Q: The target is a tetratricopeptide repeat protein from Cyanobacteriota: MSQIQEKHTTAMDLAEAGFTAKLQGNLEQASQLIREAFENEQAAAELIAHQLDAEPSRSILHRSAATLAVDCGEFKAAERLIATALSGNPPEQIAEELKDLFIKINLRPYLERNGINIDNEKINALILKSK

The starting binder is a nanobody: QVQLQESGGGLVEAGGSLRLSCLGSGLDFPLLVMGWFRQAPGKEREFVASISRRSTTTNYADSVKGRFTISRDNAKNTVYLQMSSLKPEDTAVYYCAGVGRARPMVWGQGTQVTVSS

The predicted pose of the binder on its target:
Amino acid sequence: MSQIQEKHTTAMDLAEAGFTAKLQGNLEQASQLIREAFENEQAAAELIAHQLDAEPSRSILHRSAATLAVDCGEFKAAERLIATALSGNPPEQIAEELKDLFIKINLRPYLERNGINIDNEKINALILKSK
Amino acid sequence: QVQLQESGGGLVEAGGSLRLSCLGSGLDFPLLVMGWFRQAPGKEREFVASISRRSTTTNYADSVKGRFTISRDNAKNTVYLQMSSLKPEDTAVYYCAGVGRARPMVWGQGTQVTVSS
């Protein structure tokens, strides 16, 4: 098993345990497990980051690490992972998901800084609309 | 966004059985870790059961082990709670919940289960 695959598998096991703990109300344990998951997935993404022709794996790992970064409150890391993936050749669907995630973490703070109050329901409707 | 709706609650005699269903909307339902909670009158809401995305791991509160079974059918966007050997102490509003990456935890509105002696 490659080092990338080993770190990815570890990250996925930790994430499952972390979200299960979160559901059970074990928030401190959930936070620790999800952070470990993020750290492993970030490491996997970093190992593949310069392999621009390793798609879709490169973009999948960056998207996965970025979502875990958001769950840890690591918004700078999420932005870096999104930017790194988008600077390569992501498949169109994954590129749109990365852009949606970027908007999700940045739009409300931007609007609030500029005196625009928009509720979460309207933001979610614009970003997460299915079809 | 996923929305959750419970059904299957009702009145049942002690020793009886009920099956609760939780129907989820949206394509993201299979990505959620799902669970059941309950809240009896005058008590805090408590964990009942959880199930992983692919049904590989289940967890139960000690008070329901051996009597309740959680399962899911991702093709139907549904999570189930099979309740057997029901006791009056199981009387509560039962809530379905889900959690996944980069999204807030979602809750259903609840379904009443009443176990008469």
């Amino acid at each position: 098993m490659s080092q990338i695959q080993e770190k990815h598998t570890t990250a996925m096991d930790l994430a499952e345990a972390g979200f299960t703990a979160k559901l059970q109300g074990n928030l401190e344990q959930a936070s620790q497990l999800i952070r470990e998951a993020f750290e492993n997935e970030q490491a996997a993404a970093e190992l593949i980051a310069h392999q621009l022709d390793a798609e879709p794996s490169r973009s999948i790992l960056h998207r996965s690490a970025a979502t875990l970064a958001v769950d840890c409150g690591e918004f700078k890391a999420a932005e870096r992972l999104i930017a790194t993936a988008l600077s390569g050749n992501p498949p169109e669907q994954i590129a749109e998901e990365l852009k949606d995630l970027f908007i999700k973490i940045n739009l409300r703070p931007y609007l609030e800084r500029n005196g625009i109050n928009i509720d979460n329901e309207k933001i979610n409707a614009l970003i997460l609309k299915s079809k | 966004q996923v929305q959750l709706q419970e059904s299957g609650g009702g009145l049942v005699e002690a020793g009886g059985s009920l099956r609760l269903s939780c129907l989820g909307s949206g394509l993201d339902f299979p990505l959620l870790v799902m669970g059941w909670f309950r809240q009896a009158p005058g008590k805090e809401r408590e964990f009942v059961a959880s199930i992983s995305r692919r049904s590989t791991t289940t967890n139960y509160a000690d008070s329901v082990k051996g009597r309740f079974t959680i399962s899911r059918d991702n093709a139907k966007n549904t999570v189930y709670l099979q309740m057997s050997s029901l006791k009056p102490e199981d009387t509560a509003v039962y809530y379905c919940a889900g959690v996944g990456r980069a999204r807030p935890m979602v809750w259903g509105q609840g379904t009443q289960v009443t176990v008469s002696s």

Where do they meet?

A: On the target's helices. With each chain numbered sequentially, not by an antibody scheme, the target offers hydrophobic Phe19 and Leu23, acidic Asp13 and Glu16, and a mixed surface from Ser64 to Asp71. The binder's CDR1 touches Thr20, CDR2 meets Glu16, and its framework covers Leu23 and Gln24. CDR3 reaches from Leu23 across Phe19 to Asp71. All structures and outcomes here are computed predictions, untested by experiment.

Q: What does Val33Met + Asn59Asp + Gly100Thr do to the binder?

A: This mutant scores far below the starting design, which remains the reference, meaning the best design so far. Originally, Val33 in CDR1 rests on target Thr20, Asn59 in CDR2 grazes Thr20 and Gln24, and Gly100 in CDR3 brushes Phe19. The mutant cannot be placed reliably. Larger side chains at 33 and 100 may crowd the helix, but no mutation can be singled out.

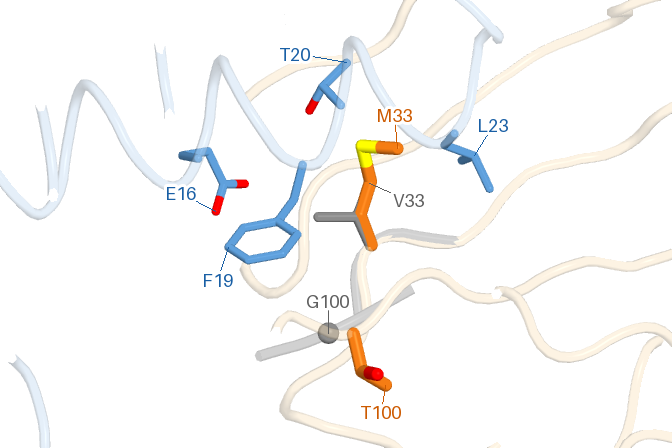
Val33Met and Gly100Thr are overlaid on the reference pose, with old side chains gray, new ones orange, and target Glu16, Phe19, Thr20 and Leu23 blue. Dashes in these pictures mark polar contacts in a single prediction; the text goes by what most predictions agree on, which may be fewer bonds.

Q: How about Arg53Ile + Val99Ala + Met105Ile?

A: Predicted affinity rises, and this becomes the reference. In CDR2, Ile53 gives up arginine's salt bridge to target Glu16 but lies against it and keeps the backbone hydrogen bond, while binder Ser52 gains a hydrogen bond to the same glutamate. In CDR3, the smaller Ala99 holds target Phe19 and Leu23 but releases Lys22, which Ile105 now touches along with Leu23. The loops may fit more snugly, though the credit belongs to the set.

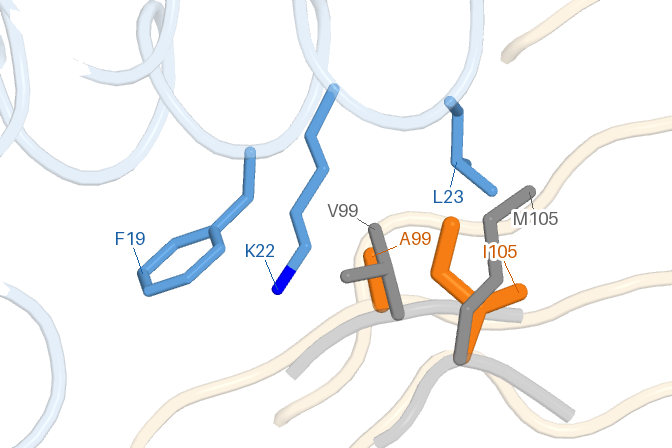
Val99Ala and Met105Ile appear with target Phe19, Lys22 and Leu23.

Q: And Val33Ile + Ser52Val?

A: The pair is predicted to improve binding and is carried forward. Ile33 covers target Phe19, Thr20 and Leu23, as valine does in the preceding reference. Val52 stays against target Glu16 without serine's hydrogen bond, and binder Leu32 gains contact with Phe19. Binder Ile53 loses its backbone bond to Glu16, and Arg101 loses target Met12 and a bond to the Ser64 backbone. Better nonpolar packing may outweigh those losses.

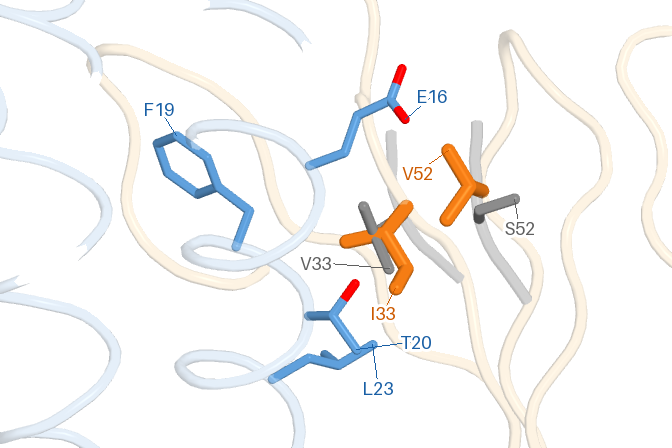
Val33Ile and Ser52Val are shown beside target Glu16, Phe19, Thr20 and Leu23.

Q: What happens with Phe29Ala + Leu32Arg + Ile105Arg?

A: The predicted effect is negative. In CDR1, Ala29 drops phenylalanine's faint contact with target Thr67 and Glu97, while Arg32 still meets Phe19. Arg105 keeps target Lys22 and Leu23, adds Gly25 and hydrogen-bonds to the Leu23 backbone. The binder shifts, however: its Ala99 trades Phe19 for Lys22, its Gly100 backbone bonds to Lys22, and its Arg54 loses salt bridges to Asp13 and Glu16. The new contacts apparently do not repay that cost.

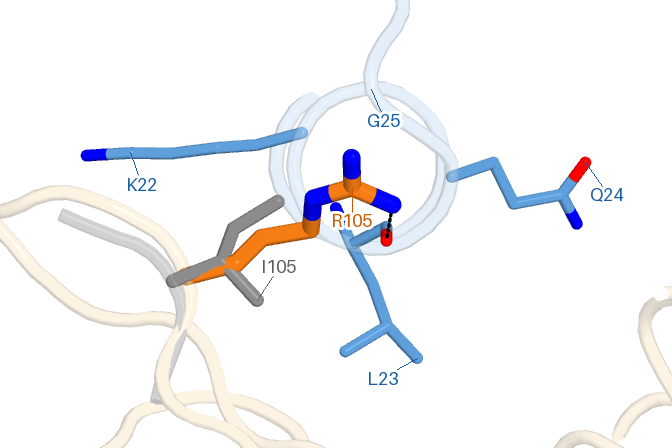
Ile105Arg is shown with target Lys22, Leu23, Gln24 and Gly25, the reference overlaid on the mutant's pose.

Q: What about Arg54Ala + Ala97Leu + Arg103Tyr?

A: Predicted affinity falls sharply. In the reference, Arg54 in CDR2 lies along target Met12 and pairs with Asp13 and Glu16. In CDR3, Ala97 only skims target Leu23, and Arg103 skims Lys22 and Asp71. No dependable arrangement emerges for the mutant. Removing the positive charge facing the acidic patch is a plausible cause, though the other mutations may contribute.

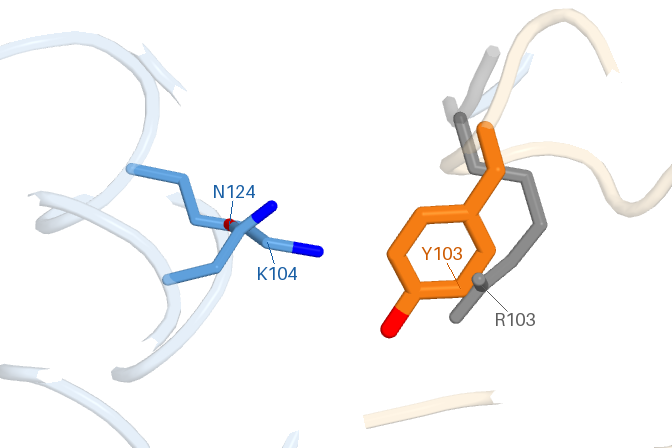
Arg103Tyr is overlaid on the reference pose near target Lys104 and Asn124.

Q: What does Arg101Ile do alone?

A: It is predicted to impair binding severely. Arg101 in CDR3 stretches across target Phe19, Ser64, Thr67 and Leu68 and hydrogen-bonds to Ser64. With isoleucine, the binder's placement becomes uncertain. This site probably suits arginine's long nonpolar stem and polar tip, which a short, branched side chain cannot imitate.

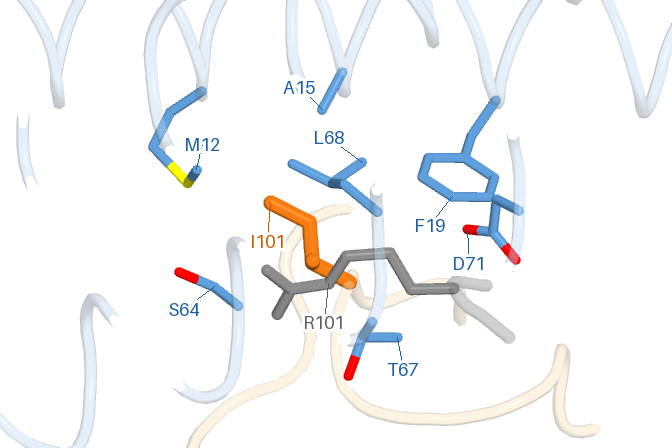
Arg101Ile appears among target Met12, Ala15, Phe19, Ser64, Thr67, Leu68 and Asp71.

Q: How does Arg54Val + Ala102Tyr fare?

A: It is expected to be a much weaker binder. Ala102 in CDR3 normally sits against target Thr67 and Val70, its backbone bonded to Asp71. Tyrosine may be too bulky there, and Val54 cannot form arginine's salt bridges to target Asp13 and Glu16. Either could explain why the mutant has no convincing pose.

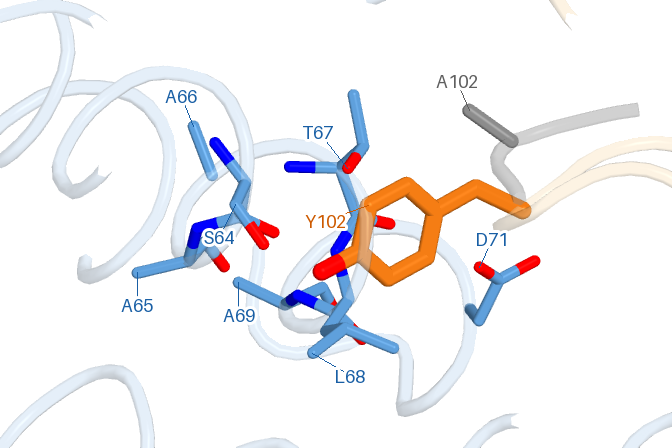
Ala102Tyr is overlaid on the reference pose beside target Ser64, Thr67, Leu68 and Asp71.

Q: And Phe29Asp + Leu32Val + Gly98Trp?

A: This one scores below the reference. The shorter Val32 loses leucine's contact with target Phe19. Asp29 gives up a light touch on target Thr67 and Glu97, as Trp98 in CDR3 does on Leu23. Binder Leu31 gains Glu16, but Ala99 leaves Phe19 and Arg103 approaches the like charge of target Lys131. Poorer coverage of Phe19 and charge repulsion may both matter.

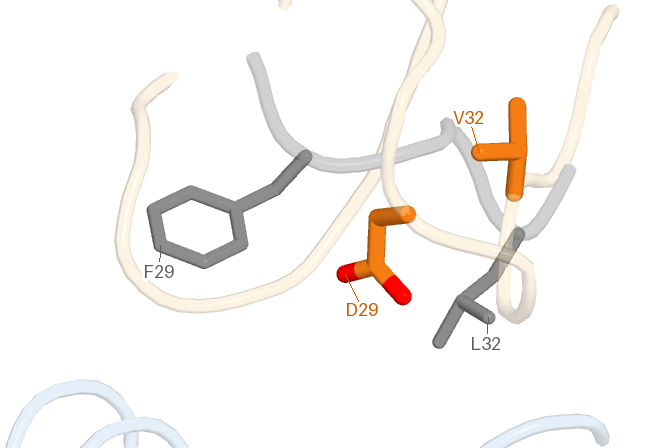
Phe29Asp and Leu32Val are shown with the reference overlaid on the mutant's pose and no target residue near enough to draw.

Q: What comes of Ile33Val + Ser50Pro + Ala99Gly?

A: The predicted effect is strongly negative. In the reference, Ile33 covers target Phe19, Thr20 and Leu23, Ser50 in CDR2 grazes Gln24, and Ala99 meets Phe19. The mutant docks differently, with none of these positions in steady contact. Proline restricts the backbone and glycine loosens it, so altered loop shapes are one possible explanation.

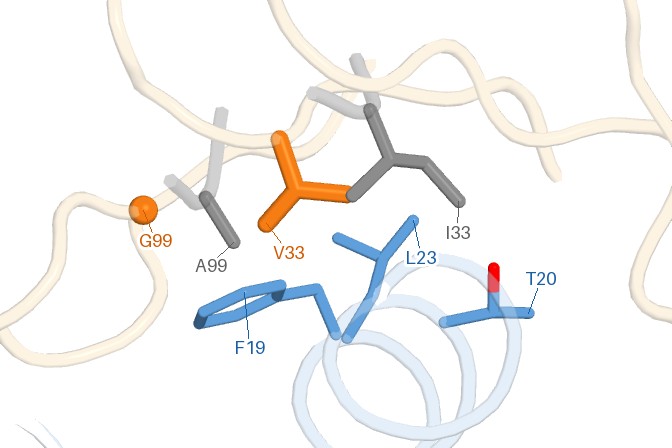
Ile33Val and Ala99Gly appear with target Phe19, Thr20 and Leu23.

Q: What about Phe29Gln + Arg54Tyr?

A: It scores far below the reference. Phe29 has only marginal contact with target Thr67 and Glu97, whereas Arg54 pairs with Asp13 and Glu16, and the mutant has no trustworthy placement. Tyrosine supplies bulk without charge, again suggesting that the charge matters, although none of these mutants changes Arg54 alone.

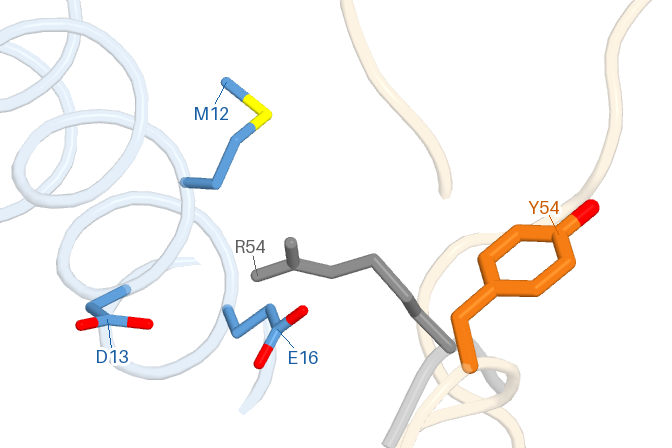
Arg54Tyr is overlaid on the reference pose beside target Met12, Asp13 and Glu16.

Q: How does Arg101Met + Ile105Met compare?

A: Predicted affinity falls. Met101 preserves packing against target Phe19, Thr67 and Leu68 but loses Ser64 and its hydrogen bond. Met105 retains target Leu23 and lets go of Lys22. Flexible methionine seems able to stand in for arginine's stem but not its tip, though either position could account for the decline.

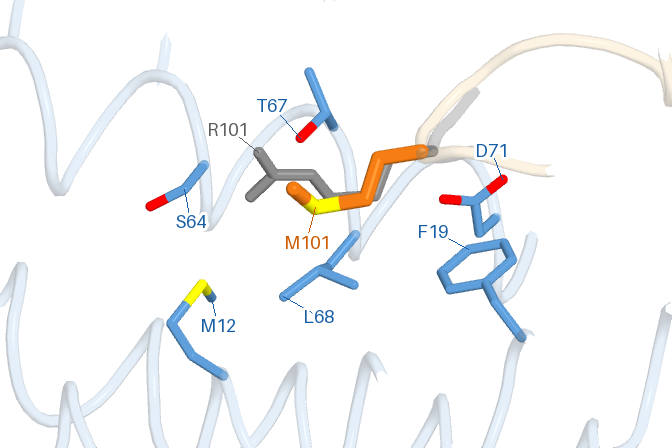
Arg101Met is shown among target Met12, Phe19, Ser64, Thr67, Leu68 and Asp71.

Q: And Leu32Ile + Ile33Leu + Arg101Leu?

A: The combination is predicted to impair binding greatly. All these positions touch target Phe19 in the reference, and the mutant cannot be positioned with confidence. The CDR1 mutations alter only branching, while Leu101 removes the reach and polar group that engage target Ser64. Given Arg101Ile, that mutation is the likeliest cause.

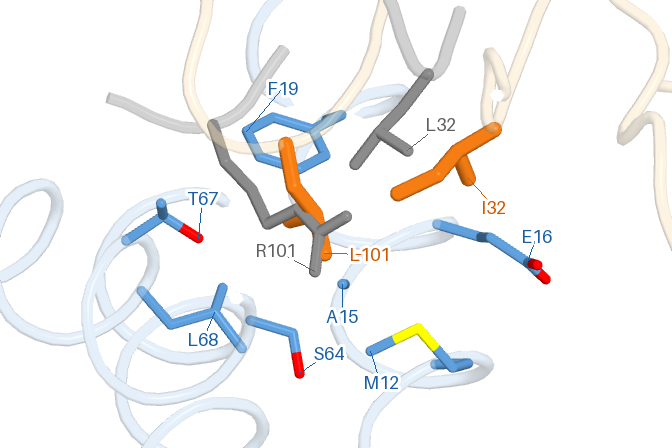
Arg101Leu and Leu32Ile appear with target Met12, Glu16, Phe19, Ser64, Thr67 and Leu68.

Q: What does Phe29Glu + Arg101Gln + Ala102Asn do?

A: This mutant is expected to be a weaker binder. Glu29 loses the faint contact with target Thr67 and Glu97. Gln101 keeps target Phe19 and Leu68 and hydrogen-bonds to Thr67 and the Ser64 backbone. Asn102 retains Thr67 and the backbone bond to Asp71, losing Val70 but bonding to target Lys104. These polar contacts may not make up for the lost charge and packing.

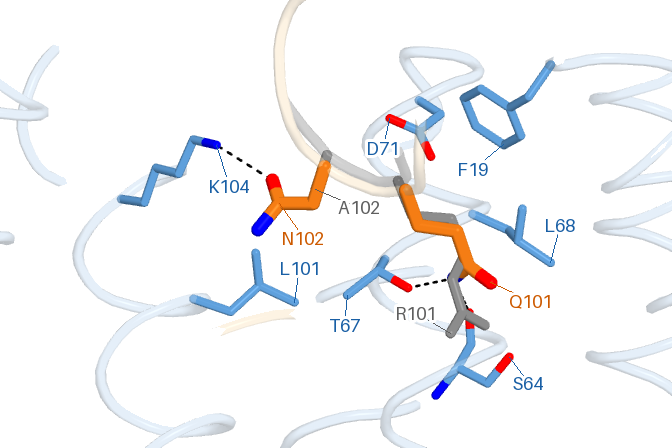
Arg101Gln and Ala102Asn are shown with target Phe19, Ser64, Thr67, Leu68, Asp71 and Lys104.

Q: How about Gly35Arg + Ala102Lys?

A: Predicted affinity falls steeply. Gly35 in CDR1 lies just within reach of target Leu23, and Ala102 nestles against Thr67 and Val70. Both become long, charged residues where room is probably scarce, and no reliable complex is predicted.

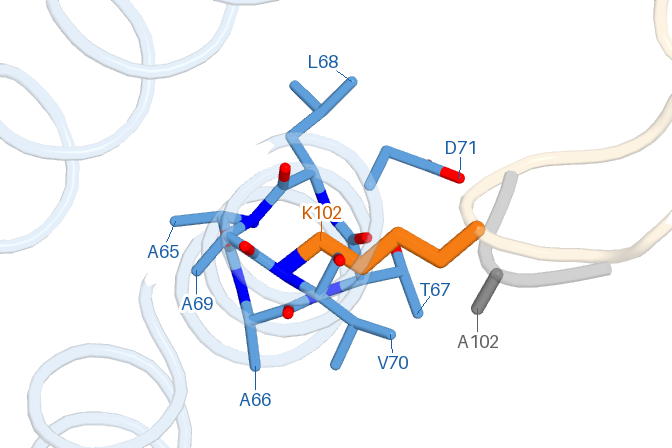
Ala102Lys is overlaid on the reference pose near target Thr67, Leu68, Val70 and Asp71.

Q: What about Ala102Asn by itself?

A: It scores far below the reference. Alanine's fit against target Thr67 and Val70, with its backbone bond to Asp71, gives way to an uncertain pose, suggesting that a small nonpolar side chain suits this spot. The contacts do not explain why asparagine is better tolerated alongside Phe29Glu + Arg101Gln.

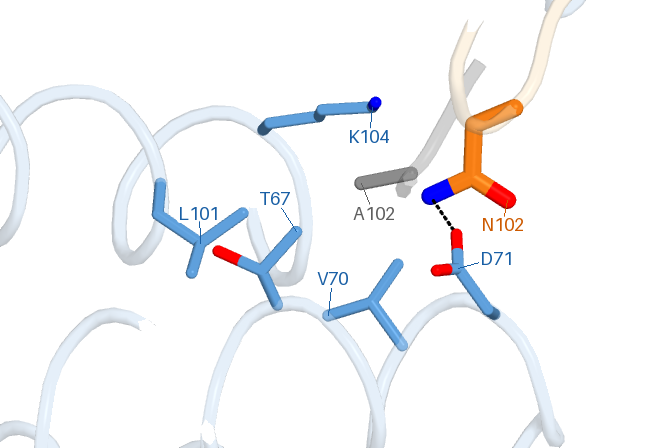
Ala102Asn appears beside the target's Thr67, Val70, Asp71, Leu101 and Lys104.

Q: And Ile105Tyr?

A: The predicted effect is large and negative. Ile105 leans on target Lys22 and Leu23, whereas the tyrosine mutant finds no well-defined placement. An aliphatic side chain can pack against leucine and lysine's carbon stem, where a long, rigid aromatic one may not fit.

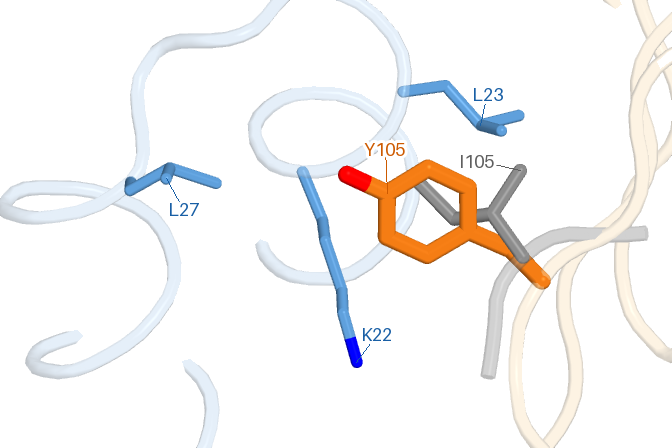
Ile105Tyr is shown with target Lys22, Leu23 and Leu27.

Q: What does Ile33Val do on its own?

A: Predicted affinity rises, making this the reference. Valine touches the same target residues as isoleucine, Phe19, Thr20 and Leu23, so the contacts do not explain the gain. Restoring it leaves only Ser52Val from Val33Ile + Ser52Val, which points to Val52 as that pair's useful mutation. It also suggests that the trouble with Ile33Val + Ser50Pro + Ala99Gly involves the proline, the glycine or both.

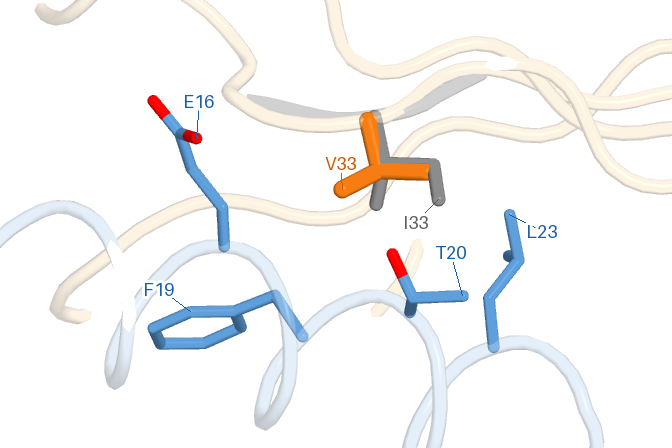
Ile33Val appears with target Glu16, Phe19, Thr20 and Leu23.

Q: How does Met34Trp fare?

A: It scores about level with the reference and is not kept. Methionine and tryptophan at this CDR1 position both merely graze target Leu23, so the side chain probably contributes little to the interface.

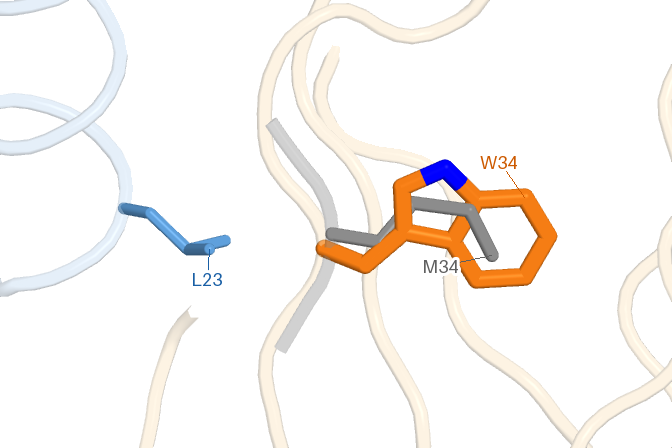
Met34Trp is shown near target Leu23.

Q: Which design is best overall?

A: The one carrying Ser52Val + Arg53Ile + Val99Ala + Met105Ile. It is expected to be a much stronger binder than the starting design, and its interface is predicted with confidence.

Its sequence is: QVQLQESGGGLVEAGGSLRLSCLGSGLDFPLLVMGWFRQAPGKEREFVASIVIRSTTTNYADSVKGRFTISRDNAKNTVYLQMSSLKPEDTAVYYCAGAGRARPIVWGQGTQVTVSS

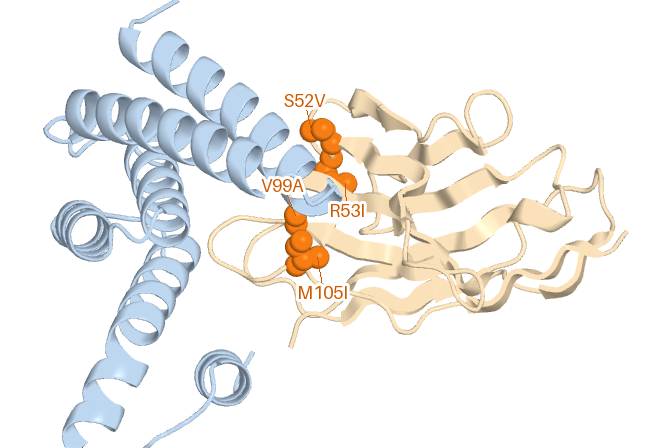
The whole final complex shows the target in pale blue and the binder in pale orange, with side chains that differ from the start as orange spheres.

Q: What does this target want from a binder?

A: The predictions favor modestly sized aliphatic side chains around target Phe19, Thr20, Lys22 and Leu23. The binder supplies Leu32, Val33, Ala99 and Ile105, with framework Phe37 and Phe47 covering target Leu23 and Gln24. At the acidic patch, they favor binder Val52 against Glu16 and a positive Arg54 bridging Asp13 and Glu16.

In CDR3, they favor the long, polar-tipped Arg101, crossing target Phe19, Thr67 and Leu68 to reach Ser64. Beside it, small Ala102 fits against target Thr67 and Val70 while its backbone bonds to Asp71 and Lys104. Binder Asp28 also pairs with target Lys131, and Phe29 rests on target Arg63 and Glu97, though their individual value is unclear.

The predictions argue most directly against isoleucine at binder position 101, asparagine at 102 and tyrosine at 105. Combined mutations also caution against removing the charge at 54, other replacements at 101, bulk at 102, and anything that uncovers target Phe19, even in exchange for new hydrogen bonds.